# Mutations at a nanobody interface with a DUF1844 protein

An arginine projects from a helix of the target, a DUF1844 domain-containing protein from Caldimicrobium sp., and meets glutamates from the starting nanobody. Beside it lie tyrosines and the target's N-terminal segment. All structures and binding effects described here are computed estimates that only experiment could confirm.

Target sequence: MVFFVRARYYFSYAESLLKEVQSGTRPLTPSLALDIFSLGLKAIYALEVAKPEEQKPSLEELVQRVSASVSPGLKRLIFELKEELKGLSSEDIAQKQAIIIEKLSEYLMLIKEELKPIL

Starting nanobody: QVQLAETGGGLVQPGGARTLSCAASESIDSFMLMGWYRQAPGKPRELVAEIARNGETEYGDSLKGRFTISRDNAANTVNLQMNNLAPEDTALYYCNAEPDDLPDFDYYWGQGTQVTVSS

A model of the two together, with the target as the first chain:
């Protein structure tokens, strides 16, 4: 568990970004939604990898590796978010913003539960 | 492109001390994480120390108590103080930085600086 600092930092940054969106200080964009999702995956991935990879994992690799090791509820939400965020346009964000924020909030809450031993 | 430049390597006698410095082409506050890694011949690259933007630090298991990582915002460097050096510390030491460039695991690596502890 060499990457406790890395895992905590990724998660706290994801939380910070979502809080800015929820407070209205930062608009939700497709790229920001994906950033929050990816940071949550990186937090779990940092606990599973003994050292940083010399090559960066793709989002697909992150989803695959992380979803295999988490609770069934979080696994389901990871796949739902992956599909929801796939190819998301700015127009889609305007229509689905409340649902995406709610899913990201639940997602980070479940990520937090997975990280609880090191928080 | 971010550039990382390591300095401070060289030949040192057993029991000696060295400070490695990593200068970045951008403000070190623009990176979520910075750290030092090392690779001895025939061995995998391993964590020496990393430091998060919030100042939290983590060390490789074999290195605590002898090595100290720190940030120097005035010099814009991340430094590694190494004390009580032994032949097993002989390695190529790499600086690593992870920027705010989301969502990928983008890592910037320096070219490395050689530390050689002669017997």
């Amino acid at each position: 568990m060499v990457f406790f600092v890395r895992a905590r930092y990724y998660f706290s940054y994801a939380e910070s970004l979502l809080k800015e969106v929820q407070s209205g200080t930062r608009p939700l964009t497709p790229s920001l939604a994906l950033d929050i999702f990816s940071l949550g995956l990186k937090a779990i991935y940092a606990l599973e990898v003994a050292k940083p990879e010399e090559q960066k994992p793709s989002l697909e690799e992150l989803v695959q590796r992380v979803s295999a090791s988490v609770s069934p509820g979080l696994k389901r939400l990871i796949f739902e978010l992956k599909e929801e965020l796939k190819g998301l346009s700015s127009e889609d964000i305007a229509q689905k913003q409340a649902i995406i924020i709610e899913k990201l909030s639940e997602y980070l809450m479940l990520i937090k539960e997975e990280l609880k031993p090191i928080l | 492109q971010v550039q990382l430049a390591e300095t401070g390597g060289g030949l040192v006698q057993p029991g000696g001390a060295r400070t490695l410095s990593c200068a970045a082409s951008e403000s070190i506050d623009s990176f979520m994480l910075m750290g030092w890694y090392r690779q001895a011949p025939g061995k995998p690259r391993e964590l020496v120390a990393e430091i998060a933007r919030n100042g939290e630090t983590e060390y490789g298991d074999s290195l605590k108590g002898r090595f100290t990582i720190s940030r120097d915002n005035a010099a814009n460097t991340v430094n590694l103080q190494m004390n009580n050096l032994a032949p097993e510390d002989t390695a190529l030491y790499y600086c690593n930085a992870e920027p705010d460039d989301l969502p990928d695991f983008d890592y910037y690596w320096g070219q490395g600086t050689q530390v050689t502890v002669s017997s």

The arginine is target R6, paired with binder E50 and E98. The binder's CDR1 and CDR2 cover target Y9, while CDR3 reaches target L39, K42 and K56. Numbering is sequential along each chain and follows no antibody scheme. Each trial mutates the current lead, initially the starting nanobody.

## 1. D100N

Predicted binding for the D100N variant is about level with the current lead. This CDR3 residue only grazes target Y13, with or without its charge. Binder R53 loses its hydrogen bond to target Y9 at no evident cost.

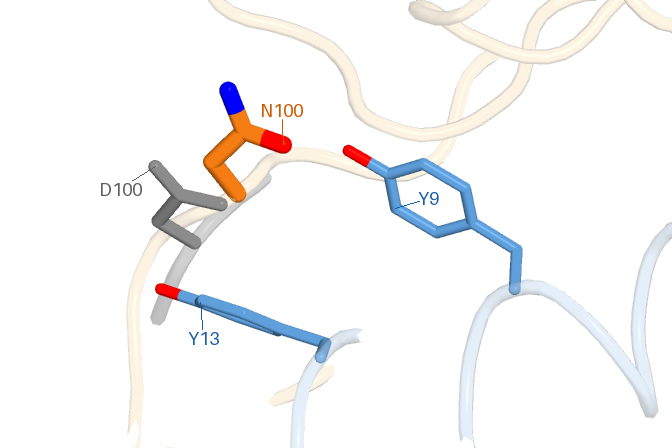
D100N near target Y9 and Y13, with the old side chain gray, the new one orange and target residues blue. In every panel, a dashed line is a polar contact in that particular model; some don't hold up in repeat predictions, and the text doesn't count them.

## 2. E58I

The computed verdict on E58I is that it destabilizes binding. In CDR2, the glutamate lies along target V2 to V5 and hydrogen-bonds to the backbone of F4 and V5. Isoleucine cannot form those side-chain bonds, which may explain the loss, although the variant has no reliable pose to inspect.

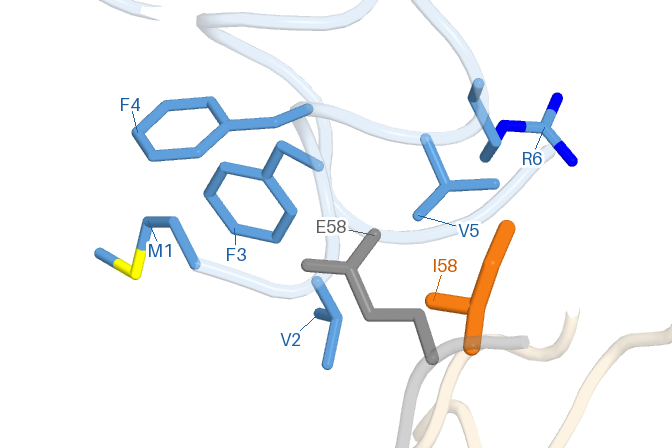
E58I beside target residues M1 to R6.

## 3. L102N

Compared with the current lead, L102N is predicted to give roughly equivalent binding. The CDR3 leucine rests against target D35 and L39, whereas asparagine merely brushes D35 and K42. Binder M32 gains contact with target L39, perhaps compensating.

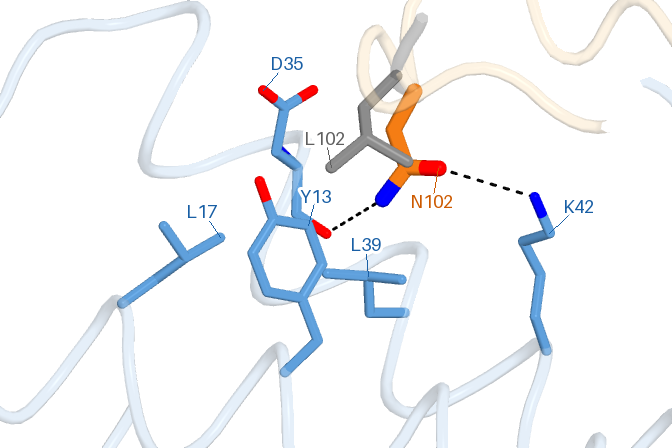
L102N with target Y13, L17, D35, L39 and K42.

## 4. E98Y

Binding strength for E98Y is predicted to be far lower than for the current lead. This CDR3 glutamate forms salt bridges with target R6 and K42 and a hydrogen bond with Y10. The variant cannot be placed with confidence, but a bulky, neutral ring plausibly suits this positively charged spot poorly.

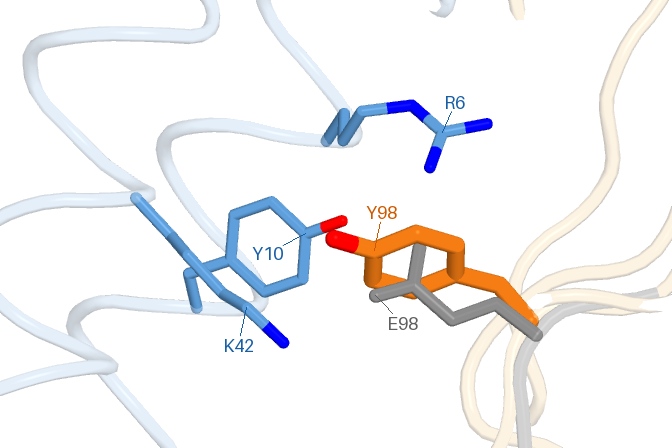
E98Y laid onto the earlier design's pose, with target R6, Y10 and K42.

## 5. D100V

D100V is computed to be about neutral for binding. Valine packs against target Y13 more fully than aspartate does, while binder R53 again loses its hydrogen bond to target Y9. Position 100 appears tolerant of both polar and nonpolar side chains.

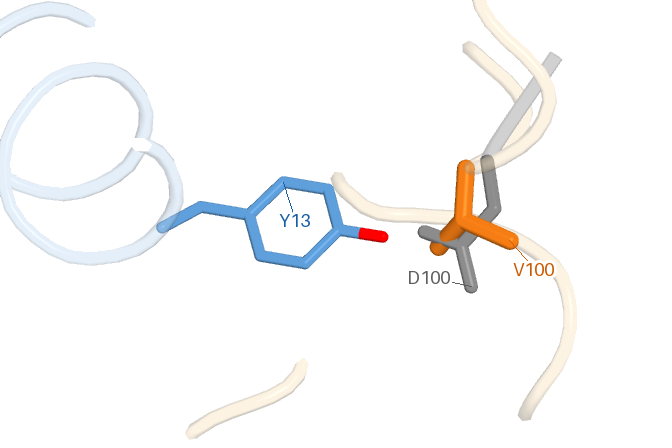
D100V next to target Y13.

## 6. M32Y+N54M+F105D

M32Y+N54M+F105D produces looser predicted binding than the current lead. Beforehand, M32 in CDR1 lies on target Y9, Y10 and Y13, N54 in CDR2 on target Y9, and F105 in CDR3 on target K42 and K56. Crowding the tyrosines or removing the phenyl ring could each be costly, but the new pose is uncertain and no mutation is isolated.

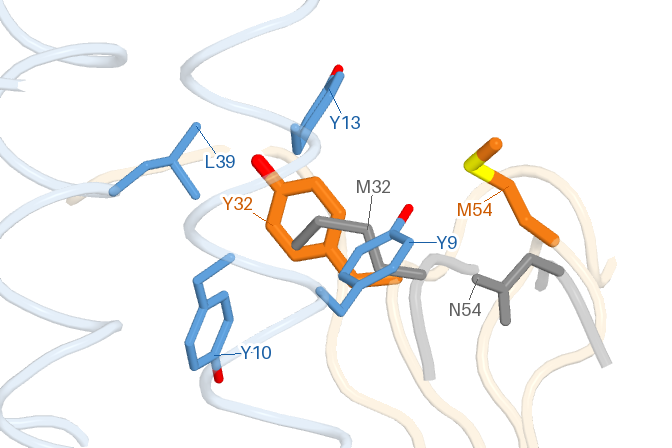
M32Y and N54M with target Y9, Y10, Y13 and L39.

## 7. A52R+T57P+L102Y

The A52R+T57P+L102Y variant is expected to bind far more weakly, and no dependable pose emerges. In the current lead, binder A52 sits against target Y9, T57 skims target V5, and L102 meets target D35 and L39. Larger side chains might not fit, or proline might distort CDR2; the trial cannot distinguish these possibilities.

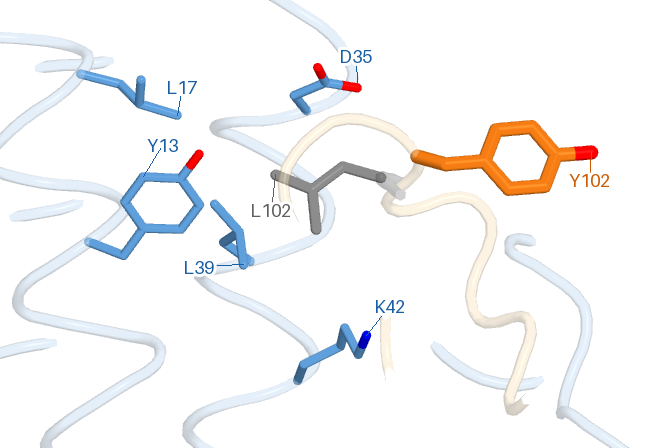
L102Y among target Y13, L17, D35, L39 and K42.

## 8. E56D

The prediction for E56D is essentially neutral. The shorter CDR2 side chain keeps its contact with target V5 but gives up the salt bridge to R8, suggesting that this ion pair contributes little.

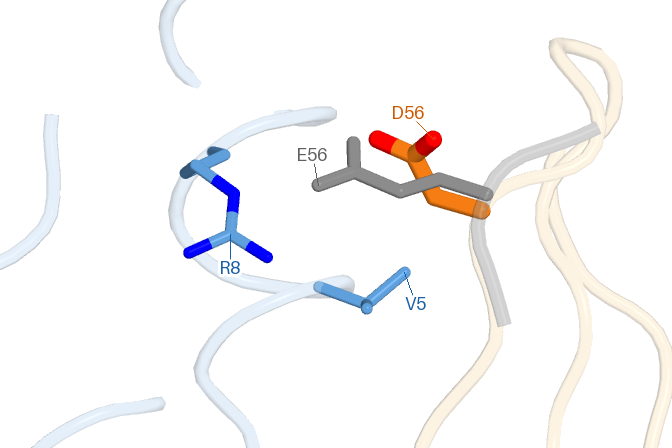
E56D with target V5 and R8.

## 9. L102H

L102H produces much tighter predicted binding and becomes the current lead. The leucine's packing on target D35 and L39 gives way to a backbone hydrogen bond with K56. Binder M32 picks up target L39, and binder D106 gains contact with target Q55 and a hydrogen bond to the K56 backbone.

Since asparagine also sheds the leucine's packing without a comparable gain, the benefit may come from how CDR3 settles around histidine.

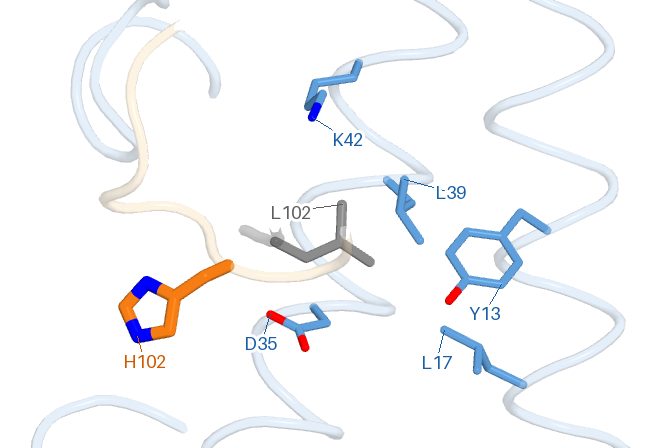
L102H with target Y13, L17, D35, L39 and K42.

## 10. P103V

Modelled binding for P103V is weaker than for the current lead. The CDR3 proline makes a backbone hydrogen bond with target K56, whereas valine packs on L34, and binder D106 loses its bond to the target K56 backbone. Proline restricts the backbone and may support this particular loop arrangement.

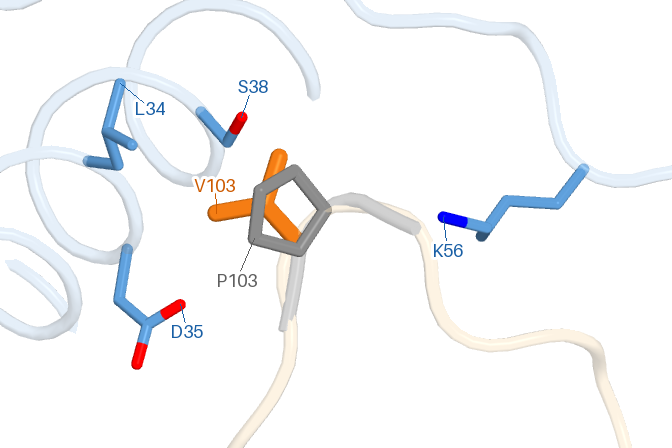
P103V with target L34, D35, S38 and K56.

## 11. L33F

L33F is predicted to stabilize binding and is carried forward alongside L102H. The CDR1 leucine touches target R6 and Y10, and phenylalanine extends that contact to V5 and Y9. A broad ring probably fills this tyrosine-lined surface better. Elsewhere, binder M32 gains target Y10 and binder E98 gains target K56, while binder H102 loses its hydrogen bond to that lysine.

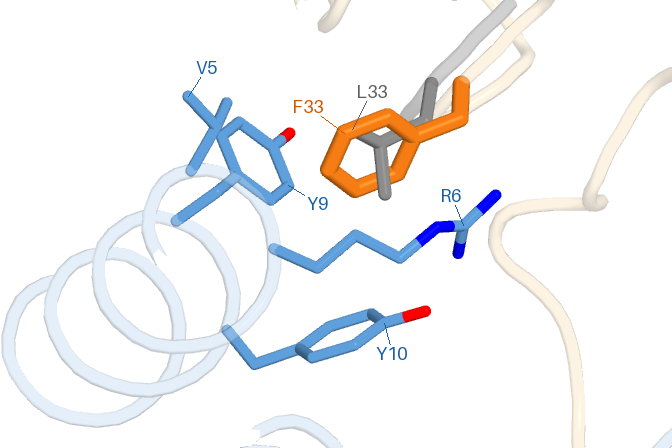
L33F against target V5, R6, Y9 and Y10.

## 12. R53N+F105M+D106S

Compared with the current lead, R53N+F105M+D106S gives far looser computed binding. In CDR2, N53 still packs on target Y9 but lacks the arginine's hydrogen bond. In CDR3, positions 105 and 106 both lose hydrogen bonds with target K56: methionine scarcely reaches it, and serine makes no lasting contact. Because loss of the Y9 bond was tolerated earlier, the CDR3 mutations are the likelier cause, though neither is isolated.

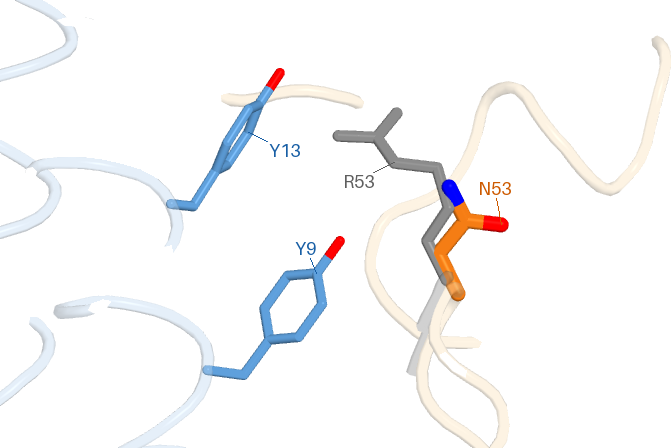
R53N beside target Y9 and Y13.

## 13. D106N

Predicted binding for D106N is about the same as for the current lead. Asparagine keeps the hydrogen bond to the target K56 backbone, although the contact with Q55 lapses, as does that of binder E98 with target K56. Negative charge seems unnecessary at this position.

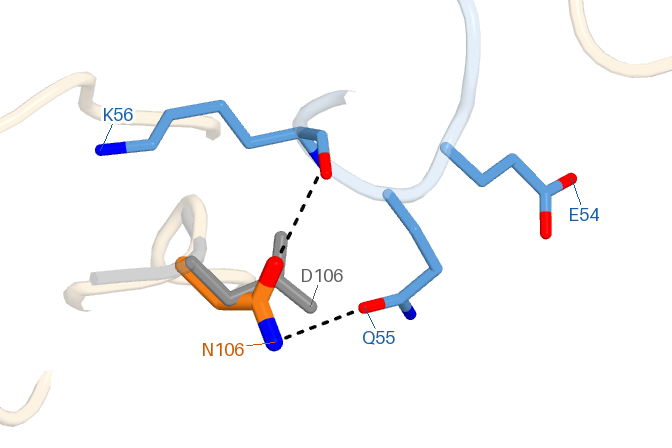
D106N with target E54, Q55 and K56.

## 14. R53Y+E98P+D104G

R53Y+E98P+D104G is computed to be strongly destabilizing for binding, and its pose is unresolved. The mutations replace the arginine bonded to target Y9, the glutamate bridging target R6 and K42, and an aspartate that only grazes target L59. Losing E98 is a plausible cause given trial 4, but proline and glycine could also reshape CDR3.

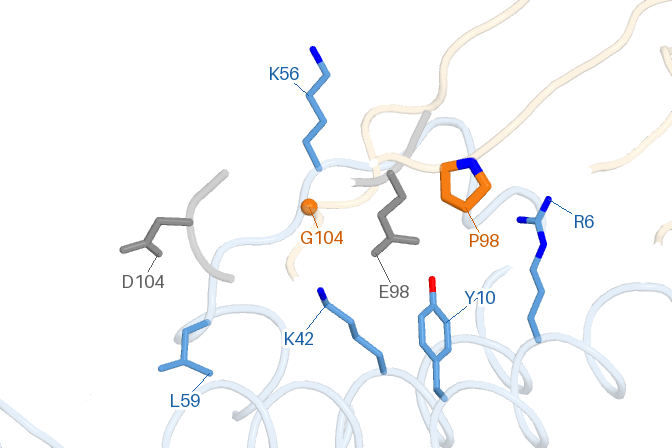
E98P and D104G with target R6, Y10, K42, K56 and L59.

## 15. H102P+D104E+D106N

H102P+D104E+D106N produces tighter predicted binding, and all three mutations enter the current lead. Binder H102 and D104 have only marginal contacts by this stage. P102 now packs on target D35 and L39, and both P102 and E104 form backbone hydrogen bonds with target K42, while N106 has no steady partner.

The framework contacts shift too: binder Y37 moves from target P52 to E53, and binder R45 trades a salt bridge with target E54 for a backbone hydrogen bond with K51. D106N alone is neutral, so the gain may reflect CDR3 reseating around target K42, though the contributions cannot be separated.

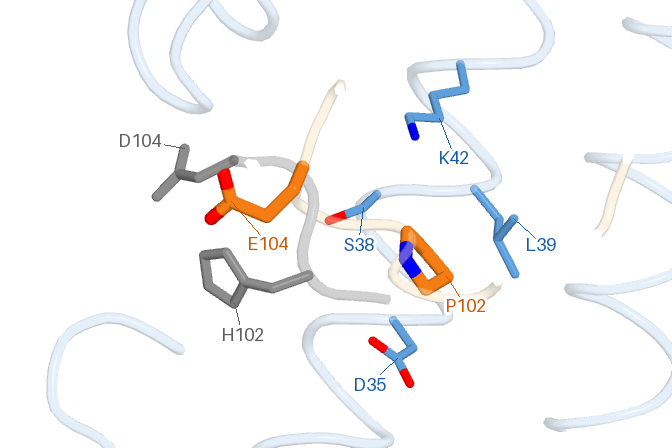
H102P and D104E with target D35, S38, L39 and K42, the old binder laid onto the new pose.

## 16. N54D

The N54D variant is expected to bind about as well as the current lead. Aspartate resembles asparagine in shape and rests on target Y9 in the same way, with no evident benefit from its charge. Framework residue L47 gains a contact with target M1.

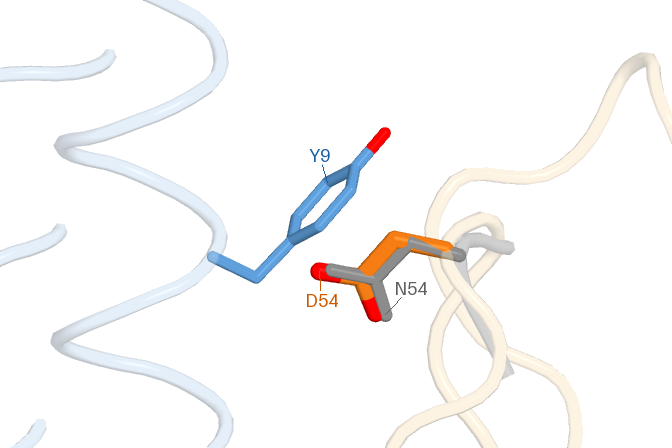
N54D against target Y9.

## 17. E50Y+E58I+F105Q

The computed verdict on E50Y+E58I+F105Q is a large loss of binding. In CDR2, Y50 touches target R6 and P52 but forfeits the R6 salt bridge, and I58 packs on target V2, V5 and R6 without the glutamate's bonds to the F4 and V5 backbone. Q105 gains a backbone hydrogen bond with target K56 but abandons the phenylalanine's packing on target K42, Y45, P57 and L62. E58I is already unfavorable alone in the starting design; the other two may add to the penalty.

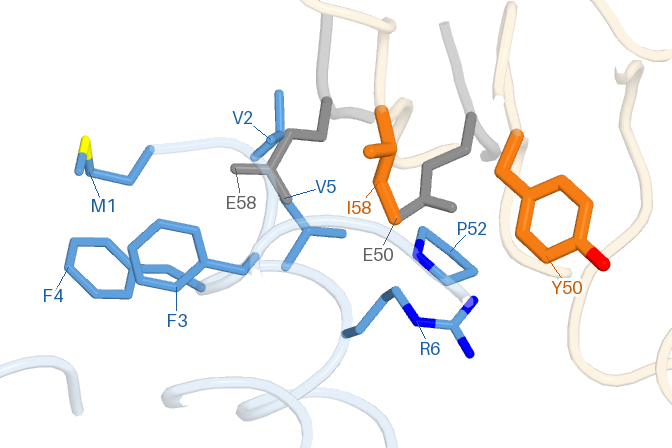
E58I and E50Y with target M1 to R6 and P52.

## 18. T57S+P99K+P103V

T57S+P99K+P103V produces tighter predicted binding and replaces the current lead. S57, like threonine, only skims target V5, and position 99 has no steady contact before or after. V103 retains target L34 but releases S38.

Binder D101 gains a backbone hydrogen bond with target K42 and binder P102 reaches target Y13, while binder E98 loses its salt bridge to target K42 and its packing on Y10. Removing two prolines may let CDR3 settle differently, but the direct contacts do not explain the gain. P103V is unfavorable in trial 10, so its effect may depend on the surrounding loop.

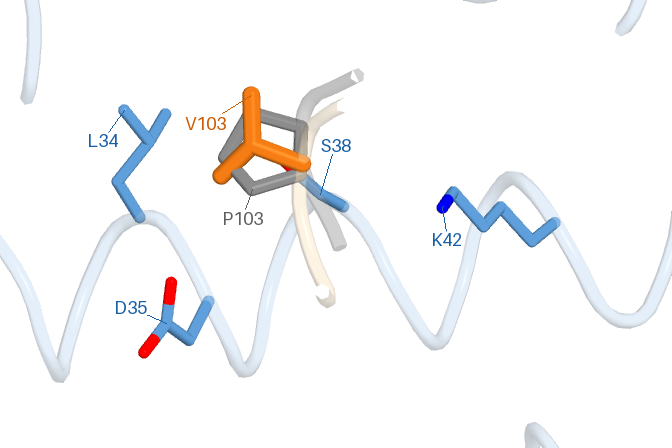
P103V with target L34, D35, S38 and K42.

## What the target asks of a binder

The best design overall is that of trial 18, which carries L33F+T57S+P99K+L102P+P103V+D104E+D106N. It has a confidently modelled interface and is predicted to bind far better than the starting nanobody.

Final sequence: QVQLAETGGGLVQPGGARTLSCAASESIDSFMFMGWYRQAPGKPRELVAEIARNGESEYGDSLKGRFTISRDNAANTVNLQMNNLAPEDTALYYCNAEKDDPVEFNYYWGQGTQVTVSS

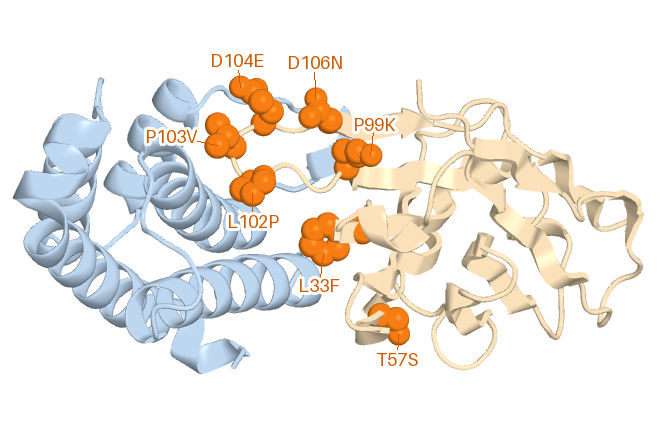
The final complex, with the target pale blue, the binder pale orange and side chains that differ from the start as orange spheres.

The predictions favor glutamate at binder position 98, facing target R6 and Y10, and at 58, bonding to the backbone of target F4 and V5. They favor phenylalanine over leucine at 33, against target Y9 and Y10. Binder E50, paired with target R6, and F105, among target K42, Y45, P57 and L62, also appear worth keeping, although they are mutated only in combinations.

Around target L39 and K42, the predictions favor a CDR3 that offers compact packing and backbone hydrogen bonds, with positions 102 to 104 best judged together. Binder positions 54, 56, 100 and 106 tolerate conservative mutations. The main thing to avoid is exchanging the glutamates at 58 and 98 for hydrophobic or aromatic side chains, which removes polar contacts at the heart of the modelled interface.